Q: Which surface does this minibinder cover on its target, a DUF1840 domain-containing protein from Legionella spiritensis?

Target sequence: MLIQFKSDAYENITMFGDIAIHLLKMMGQSGVVPGALKAEEIPEALASLEKSLRREYPLDNEENLPEDDDNSPPIHLSQRAFPLINMLKSAQEKNCSIIWQKQ

Starting binder: VNILLMSREDLIRKIRRILRLFRFVIKHVDGELKDDYKKLYSQFLQYLKRAEAGQGIETIKRSVINNIYSINIDDILYYIKKIRKKQ

Co-folded model of the target and the binder:
């Protein structure tokens, strides 16, 4: 499933549904699709997302993906979240809402 | 190379490479994942058509960059490389 995030403040973002819902929950949202975030709700959502990303990917966490495990992708969720973080920042600055929907 | 600094021709080449990657994945997956990659293919095909027409080059560059991160296109290359080695 693909989810599209849209705002007048930023380019559309396409994301796989499982990752998109995970990030939405880190933003303090229920993860229901479709949904919306009002401009006044964005500062708290952005702060919650950034805090949750730091917590989930600490450098001193146990290695759930040992070096000899070739089947696991070596990707930080924070890297995949970068476009959504930028959308949140731009929408906050421009006082715009954000919506998400199934693509 | 920073995609935002690319020429129109370099952008077109980048989009064509991404379309080839999507076509390869579509051949090797099934179910909803196949349908998802078909939607991505159609989306990038529209980027290609607009870029070839010289329309909205800077907007297309930003869209391509965002999709590289949010779809994690670089990991697709990793999985394709592993599949080819096992064959």

A: It covers target strand residues Leu2 and Thr14 to Phe16, nearby loops, and a helix bearing Gln79 to Pro83. All structures and effects here come from computer prediction, with no experimental confirmation.

Q: What do L33R, D36S, Y69F and N72R do to the starting binder, our baseline?

A: This variant is expected to reduce affinity. Binder Ser36 loses packing on target Met1, and binder Phe69 on target Gln79 and Phe82. Binder loop residue Arg72 sits near target Arg80, where like charges may repel.

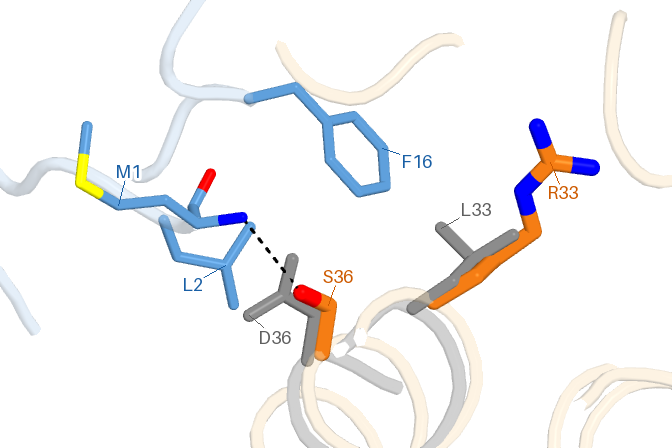
D36S and L33R near target Met1, Leu2 and Phe16, with old side chains gray, new ones orange and target residues blue. In every panel, a dashed line is a polar contact in that particular model; only those that persist from model to model count as bonds in the text.

Q: And I71L with N72G, where helix 3 ends?

A: The pair is expected to enhance affinity and becomes the baseline. Binder Leu71 still covers target Thr14, Met15 and Phe16. Binder Gly72 largely withdraws from target Arg80, perhaps making room for the salt bridge that binder Asp75 now forms with it.

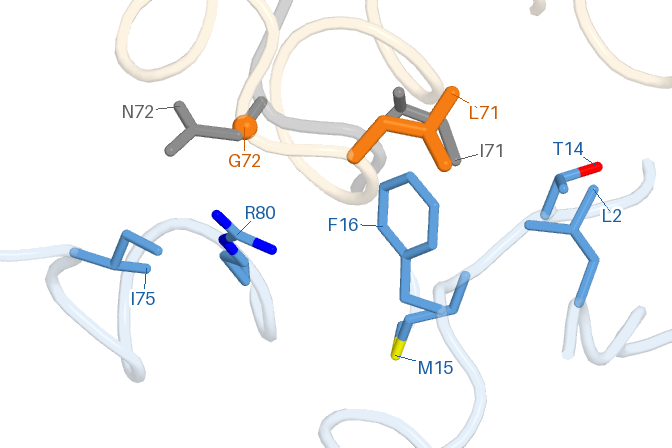
I71L and N72G near target Thr14, Met15, Phe16 and Arg80.

Q: What about R62A and N66R in helix 3?

A: They are expected to reduce affinity. The binder loses Arg62's salt bridge to target Glu11 and Asn66's hydrogen bond to target Tyr10. Its new Arg66 rests against both without restoring either bond.

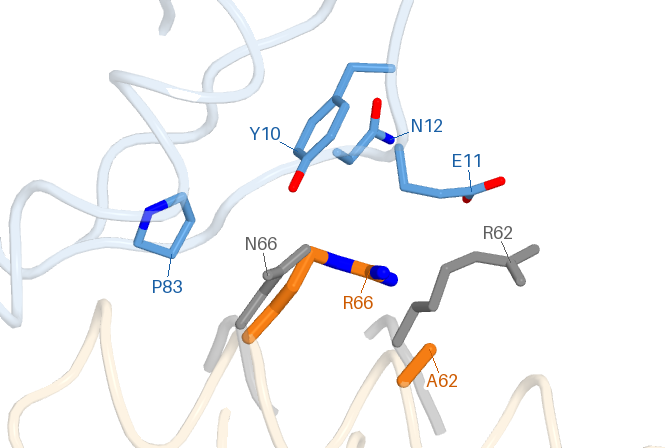
N66R and R62A near target Tyr10 and Glu11.

Q: How do E32G, R62H, S70D and Y78W fare?

A: They are expected to reduce affinity sharply, and no reliable pose emerges. Binder Ser70 donates a hydrogen bond to the target's Thr14 backbone in the baseline, which aspartate could not readily do, but any of the edits may contribute.

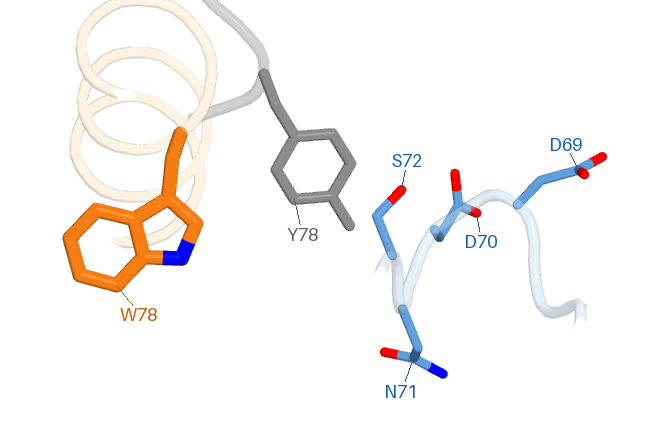
Y78W, overlaid on the baseline pose, near target Asp70 and Ser72.

Q: And E32A, R62D, N66F and Y69E?

A: This set is expected to reduce affinity. The binder gives up its Glu11 salt bridge, its Tyr10 hydrogen bond and the packing of Tyr69 on target Gln79 and Phe82. New polar contacts elsewhere apparently fail to compensate.

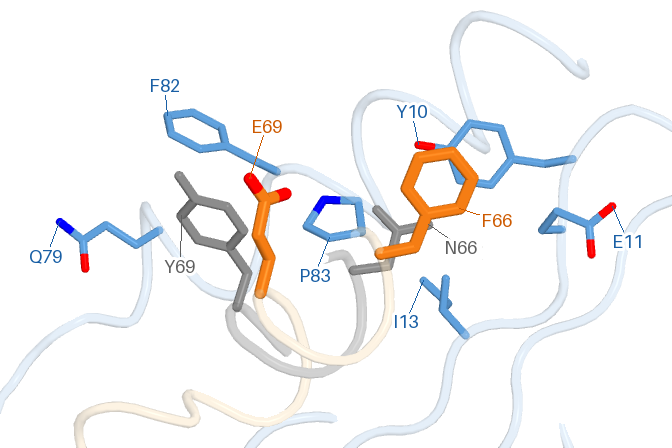
Y69E and N66F near target Tyr10, Gln79, Phe82 and Pro83.

Q: What happens with K39R and L40E in helix 2?

A: They are expected to reduce affinity greatly, leaving the binding mode uncertain. Binder Leu40 lies against target Leu2 and Phe16 in the baseline, and a charge probably suits that greasy patch poorly.

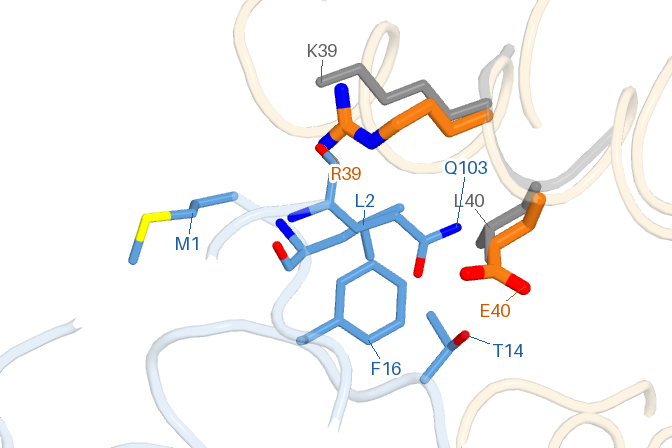
L40E and K39R, overlaid on the baseline pose, near target Leu2, Phe16 and Gln103.

Q: How about L71A and K85E?

A: The variant is expected to reduce affinity substantially. Binder Ala71 only grazes the strand that leucine covers. Binder position 85 has no lasting contact before or after, so lost hydrophobic packing is the likelier cause.

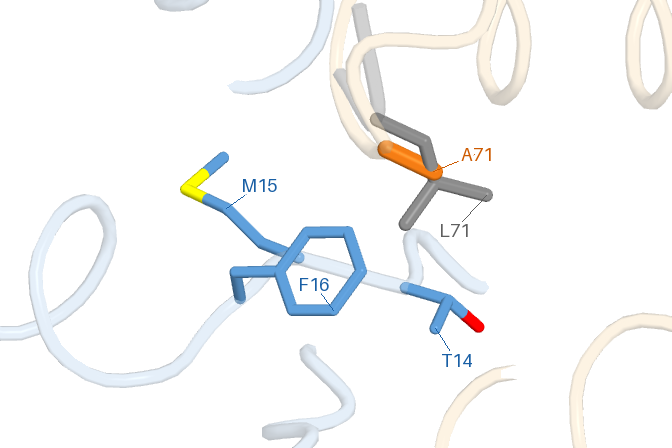
L71A near target Thr14, Met15 and Phe16.

Q: And I60V with K82R?

A: Affinity is expected to stay about level, so the baseline stands. Binder position 60 remains off the interface, while Arg82 in helix 4 trades a backbone hydrogen bond for a salt bridge with target Asp70.

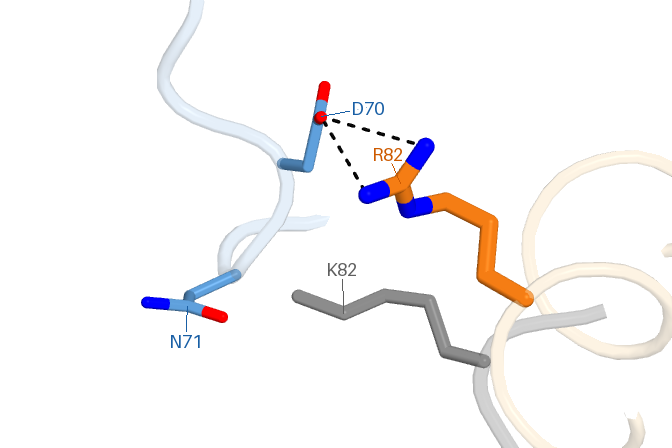
K82R near target Asp70 and Asn71.

Q: What if L40E comes with S70E?

A: That is expected to reduce affinity severely, with no dependable pose. Both edits put acids at binder positions facing the target's strands, where shedding water could be costly. Neither is tested alone.

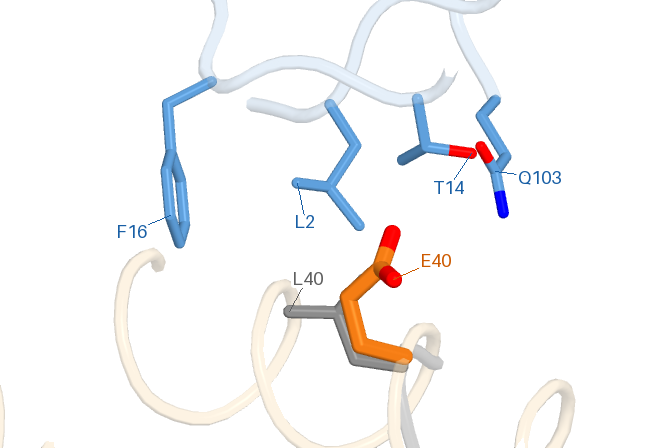
L40E, overlaid on the baseline pose, near target Leu2 and Phe16.

Q: And R62M with S70Y?

A: These are expected to reduce affinity sharply, and the model finds no trustworthy arrangement. Methionine cannot form a salt bridge with target Glu11, and tyrosine may be too bulky for binder Ser70's place beside the strand.

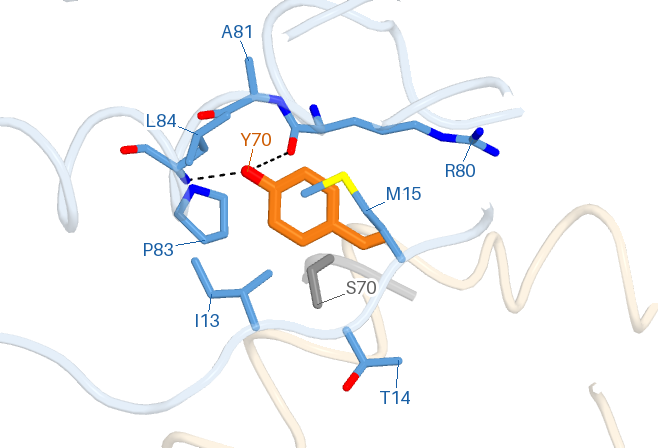
S70Y near target Thr14, Met15 and Pro83.

Q: What of E32M, L33M, K39E and R62H?

A: Affinity is expected to change little, and the baseline stays. The binder loses hydrogen bonds to target Met1 and Gln103 and its salt bridge to Glu11, suggesting that these are dispensable here.

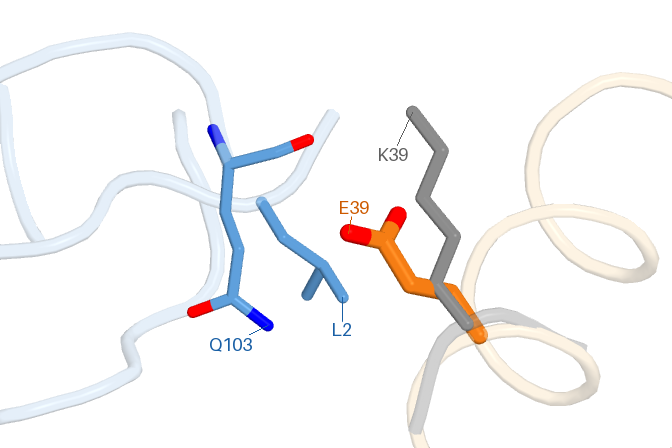
K39E near target Leu2 and Gln103.

Q: And E32M with N67S?

A: This pair is expected to leave affinity much the same and is not kept. Binder Met32 still lies against target Met1, without the hydrogen bond. Binder Asn67 only brushes target Thr14 in this baseline, so serine sacrifices little.

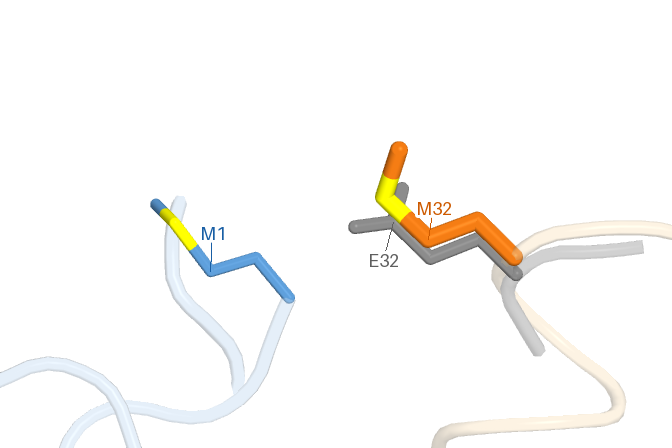
E32M near target Met1.

Q: What do Y69Q and S70A do in helix 3?

A: They are expected to enhance affinity, giving a new baseline. Binder Gln69 keeps tyrosine's packing partners and adds a hydrogen bond to the target's Gln79 backbone. Binder Ala70 exchanges a hydrogen bond for nonpolar contact with target Met15, and binder Asn67 now bonds to the target's Asn12 backbone. The edits' shares cannot be separated.

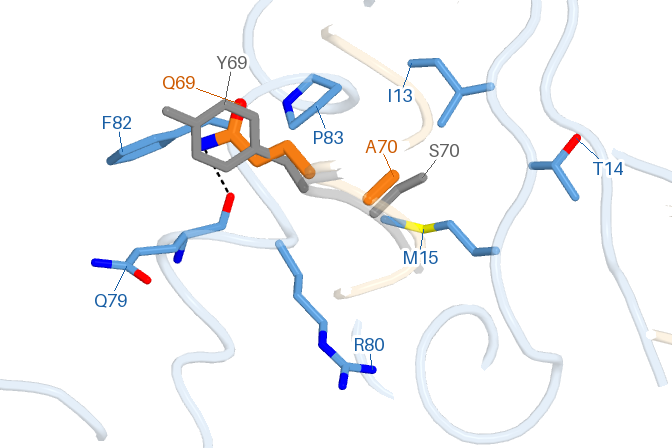
Y69Q and S70A near target Thr14, Met15 and Gln79.

Q: How do S63N, I68A, L77K and I80V compare?

A: Together they are expected to enhance affinity, and all are carried forward. Binder Asn63 settles against target Glu11, and binder Tyr78 against target Pro74. The other edited positions make no persistent target contact, so the contacts explain little of the gain.

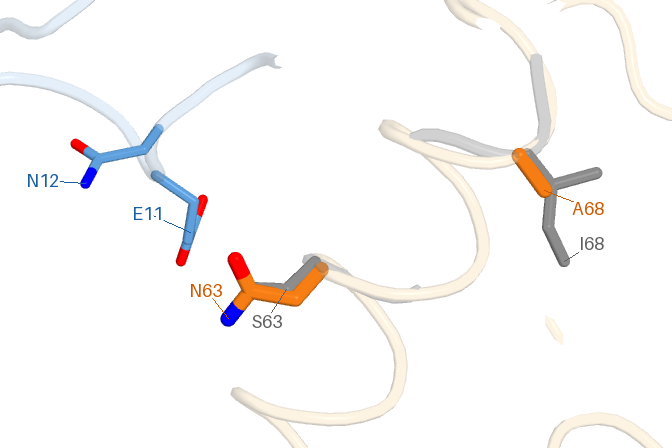
S63N and I68A near target Glu11 and Asn12.

Q: And Q43T with N67S?

A: This variant is expected to reduce affinity greatly. Binder Thr43, in helix 2, keeps a hydrogen bond to target Gln103 but loses the one to Thr14. Binder Ser67 loses asparagine's backbone bonds to target Asn12 and Thr14. Those are absent from the baseline where N67S is tolerated, which may explain the contrast, though Q43T could too.

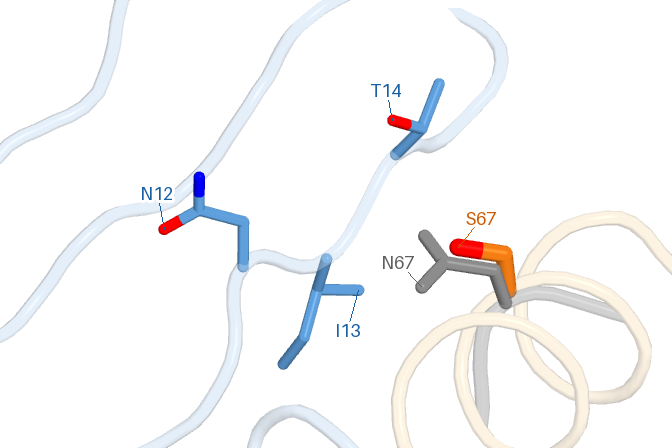
N67S near target Asn12 and Thr14.

Q: What about D36Y and N67D?

A: They are expected to reduce affinity steeply, with no credible pose. Tyrosine may crowd the spot where binder Asp36 bonds to the target's Met1 backbone, and aspartate lacks binder Asn67's hydrogen-bond donor.

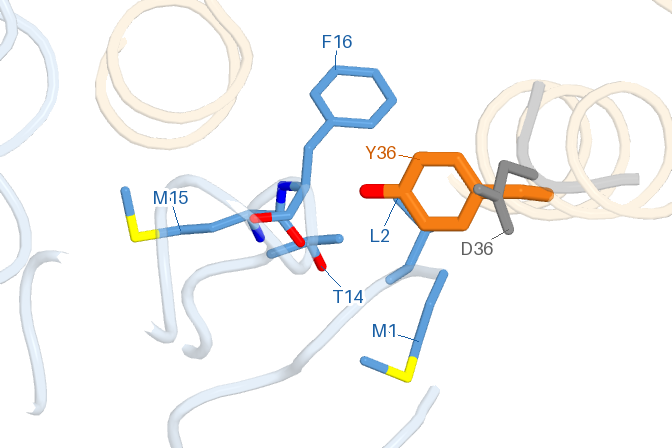
D36Y, overlaid on the baseline pose, near target Met1, Leu2 and Phe16.

Q: And E32L, R62E, N67A and Y78R?

A: The combination is expected to reduce affinity. Binder Glu62 puts a like charge beside target Glu11, while binder positions 32, 67 and 78 all lose hold of the target.

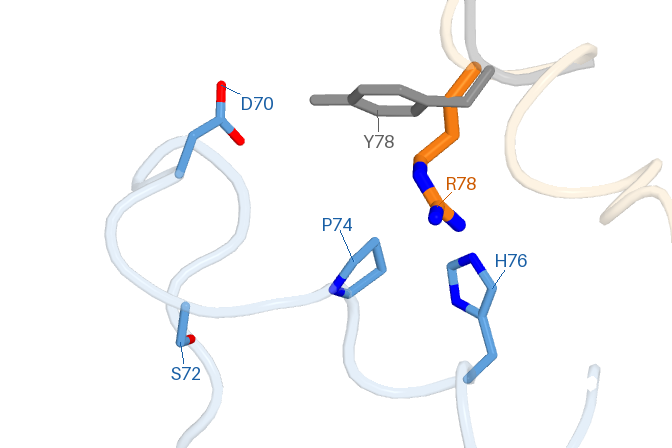
Y78R near target Asp70 and Pro74.

Q: How do N67S, Q69L, Y78K and K82R fare?

A: These edits are expected to reduce affinity. The binder loses backbone hydrogen bonds to target Asn12, Thr14 and Gln79, packing on Pro74, and the salt bridge that Lys82 makes to target Asp70 in this baseline.

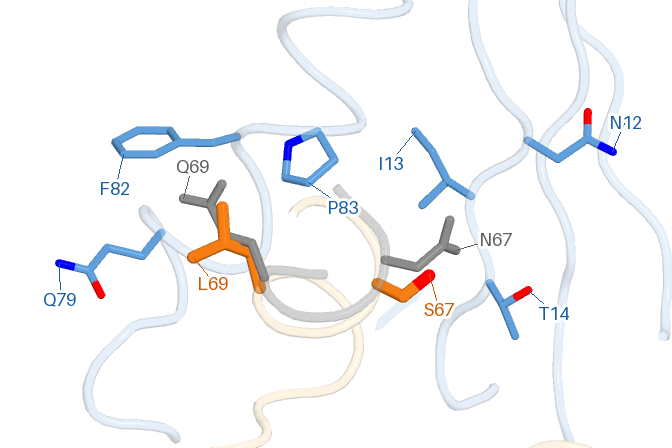
Q69L and N67S near target Asn12, Thr14 and Gln79.

Q: And N66V with D75E?

A: Affinity is expected to hold roughly steady, so the baseline remains. Binder Val66 rests on target Tyr10 without a hydrogen bond, and binder Glu75, in helix 4, preserves the salt bridge to target Arg80.

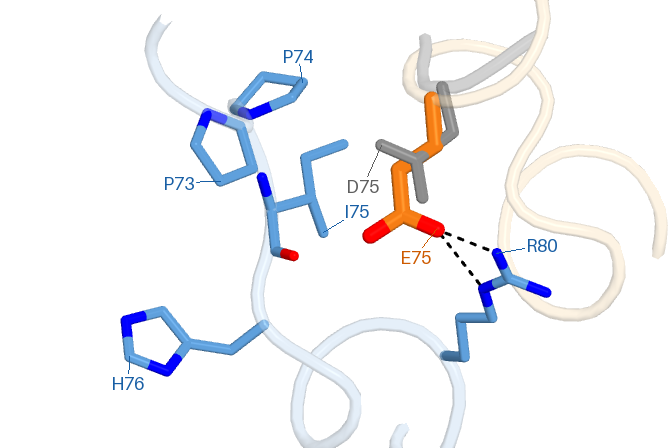
D75E near target Ile75 and Arg80.

Q: Which design comes out best overall?

A: The one carrying S63N, I68A, Y69Q, S70A, I71L, N72G, L77K and I80V. Its modelled interface is confident, and it is expected to enhance affinity greatly over the start.

Final binder: VNILLMSREDLIRKIRRILRLFRFVIKHVDGELKDDYKKLYSQFLQYLKRAEAGQGIETIKRNVINNAQALGIDDIKYYVKKIRKKQ

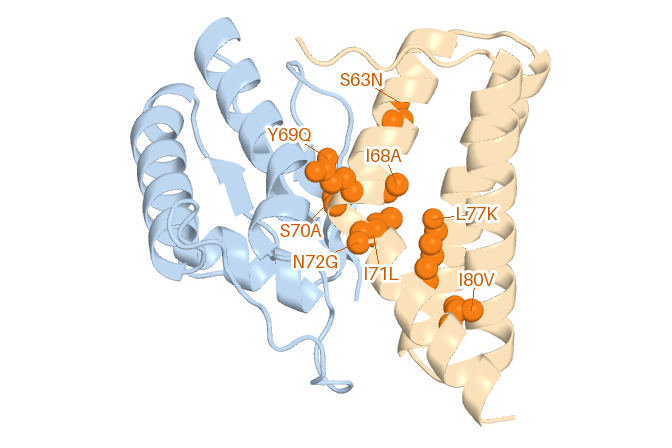
The final complex, with the target pale blue, the binder pale orange and changed side chains as orange spheres.

Q: What does this target want from a binder?

A: The predictions favor a hydrophobic center, with binder Leu40 and Leu71 covering target Leu2 and Thr14 to Phe16, and a small Ala70 against target Met15. Around it they favor amides: binder Gln43 bonding to target Thr14 and Gln103, and binder Asn67 and Gln69 bonding to the target's backbone.

At the edges, binder Asp36 meets target Met1, an acid at binder position 75 pairs with target Arg80, and binder Tyr78 and Lys82 meet target Pro74 and Asp70. Binder positions 32, 39, 62 and 66 tolerate some substitutions.

The predictions disfavor acids at binder positions 40 and 70, bulk at 36 and 70, shrinking 71, losing the amide hydrogen bonds, and like charges beside target Glu11 or Arg80. Because the edits come in groups, each of these preferences is an inference.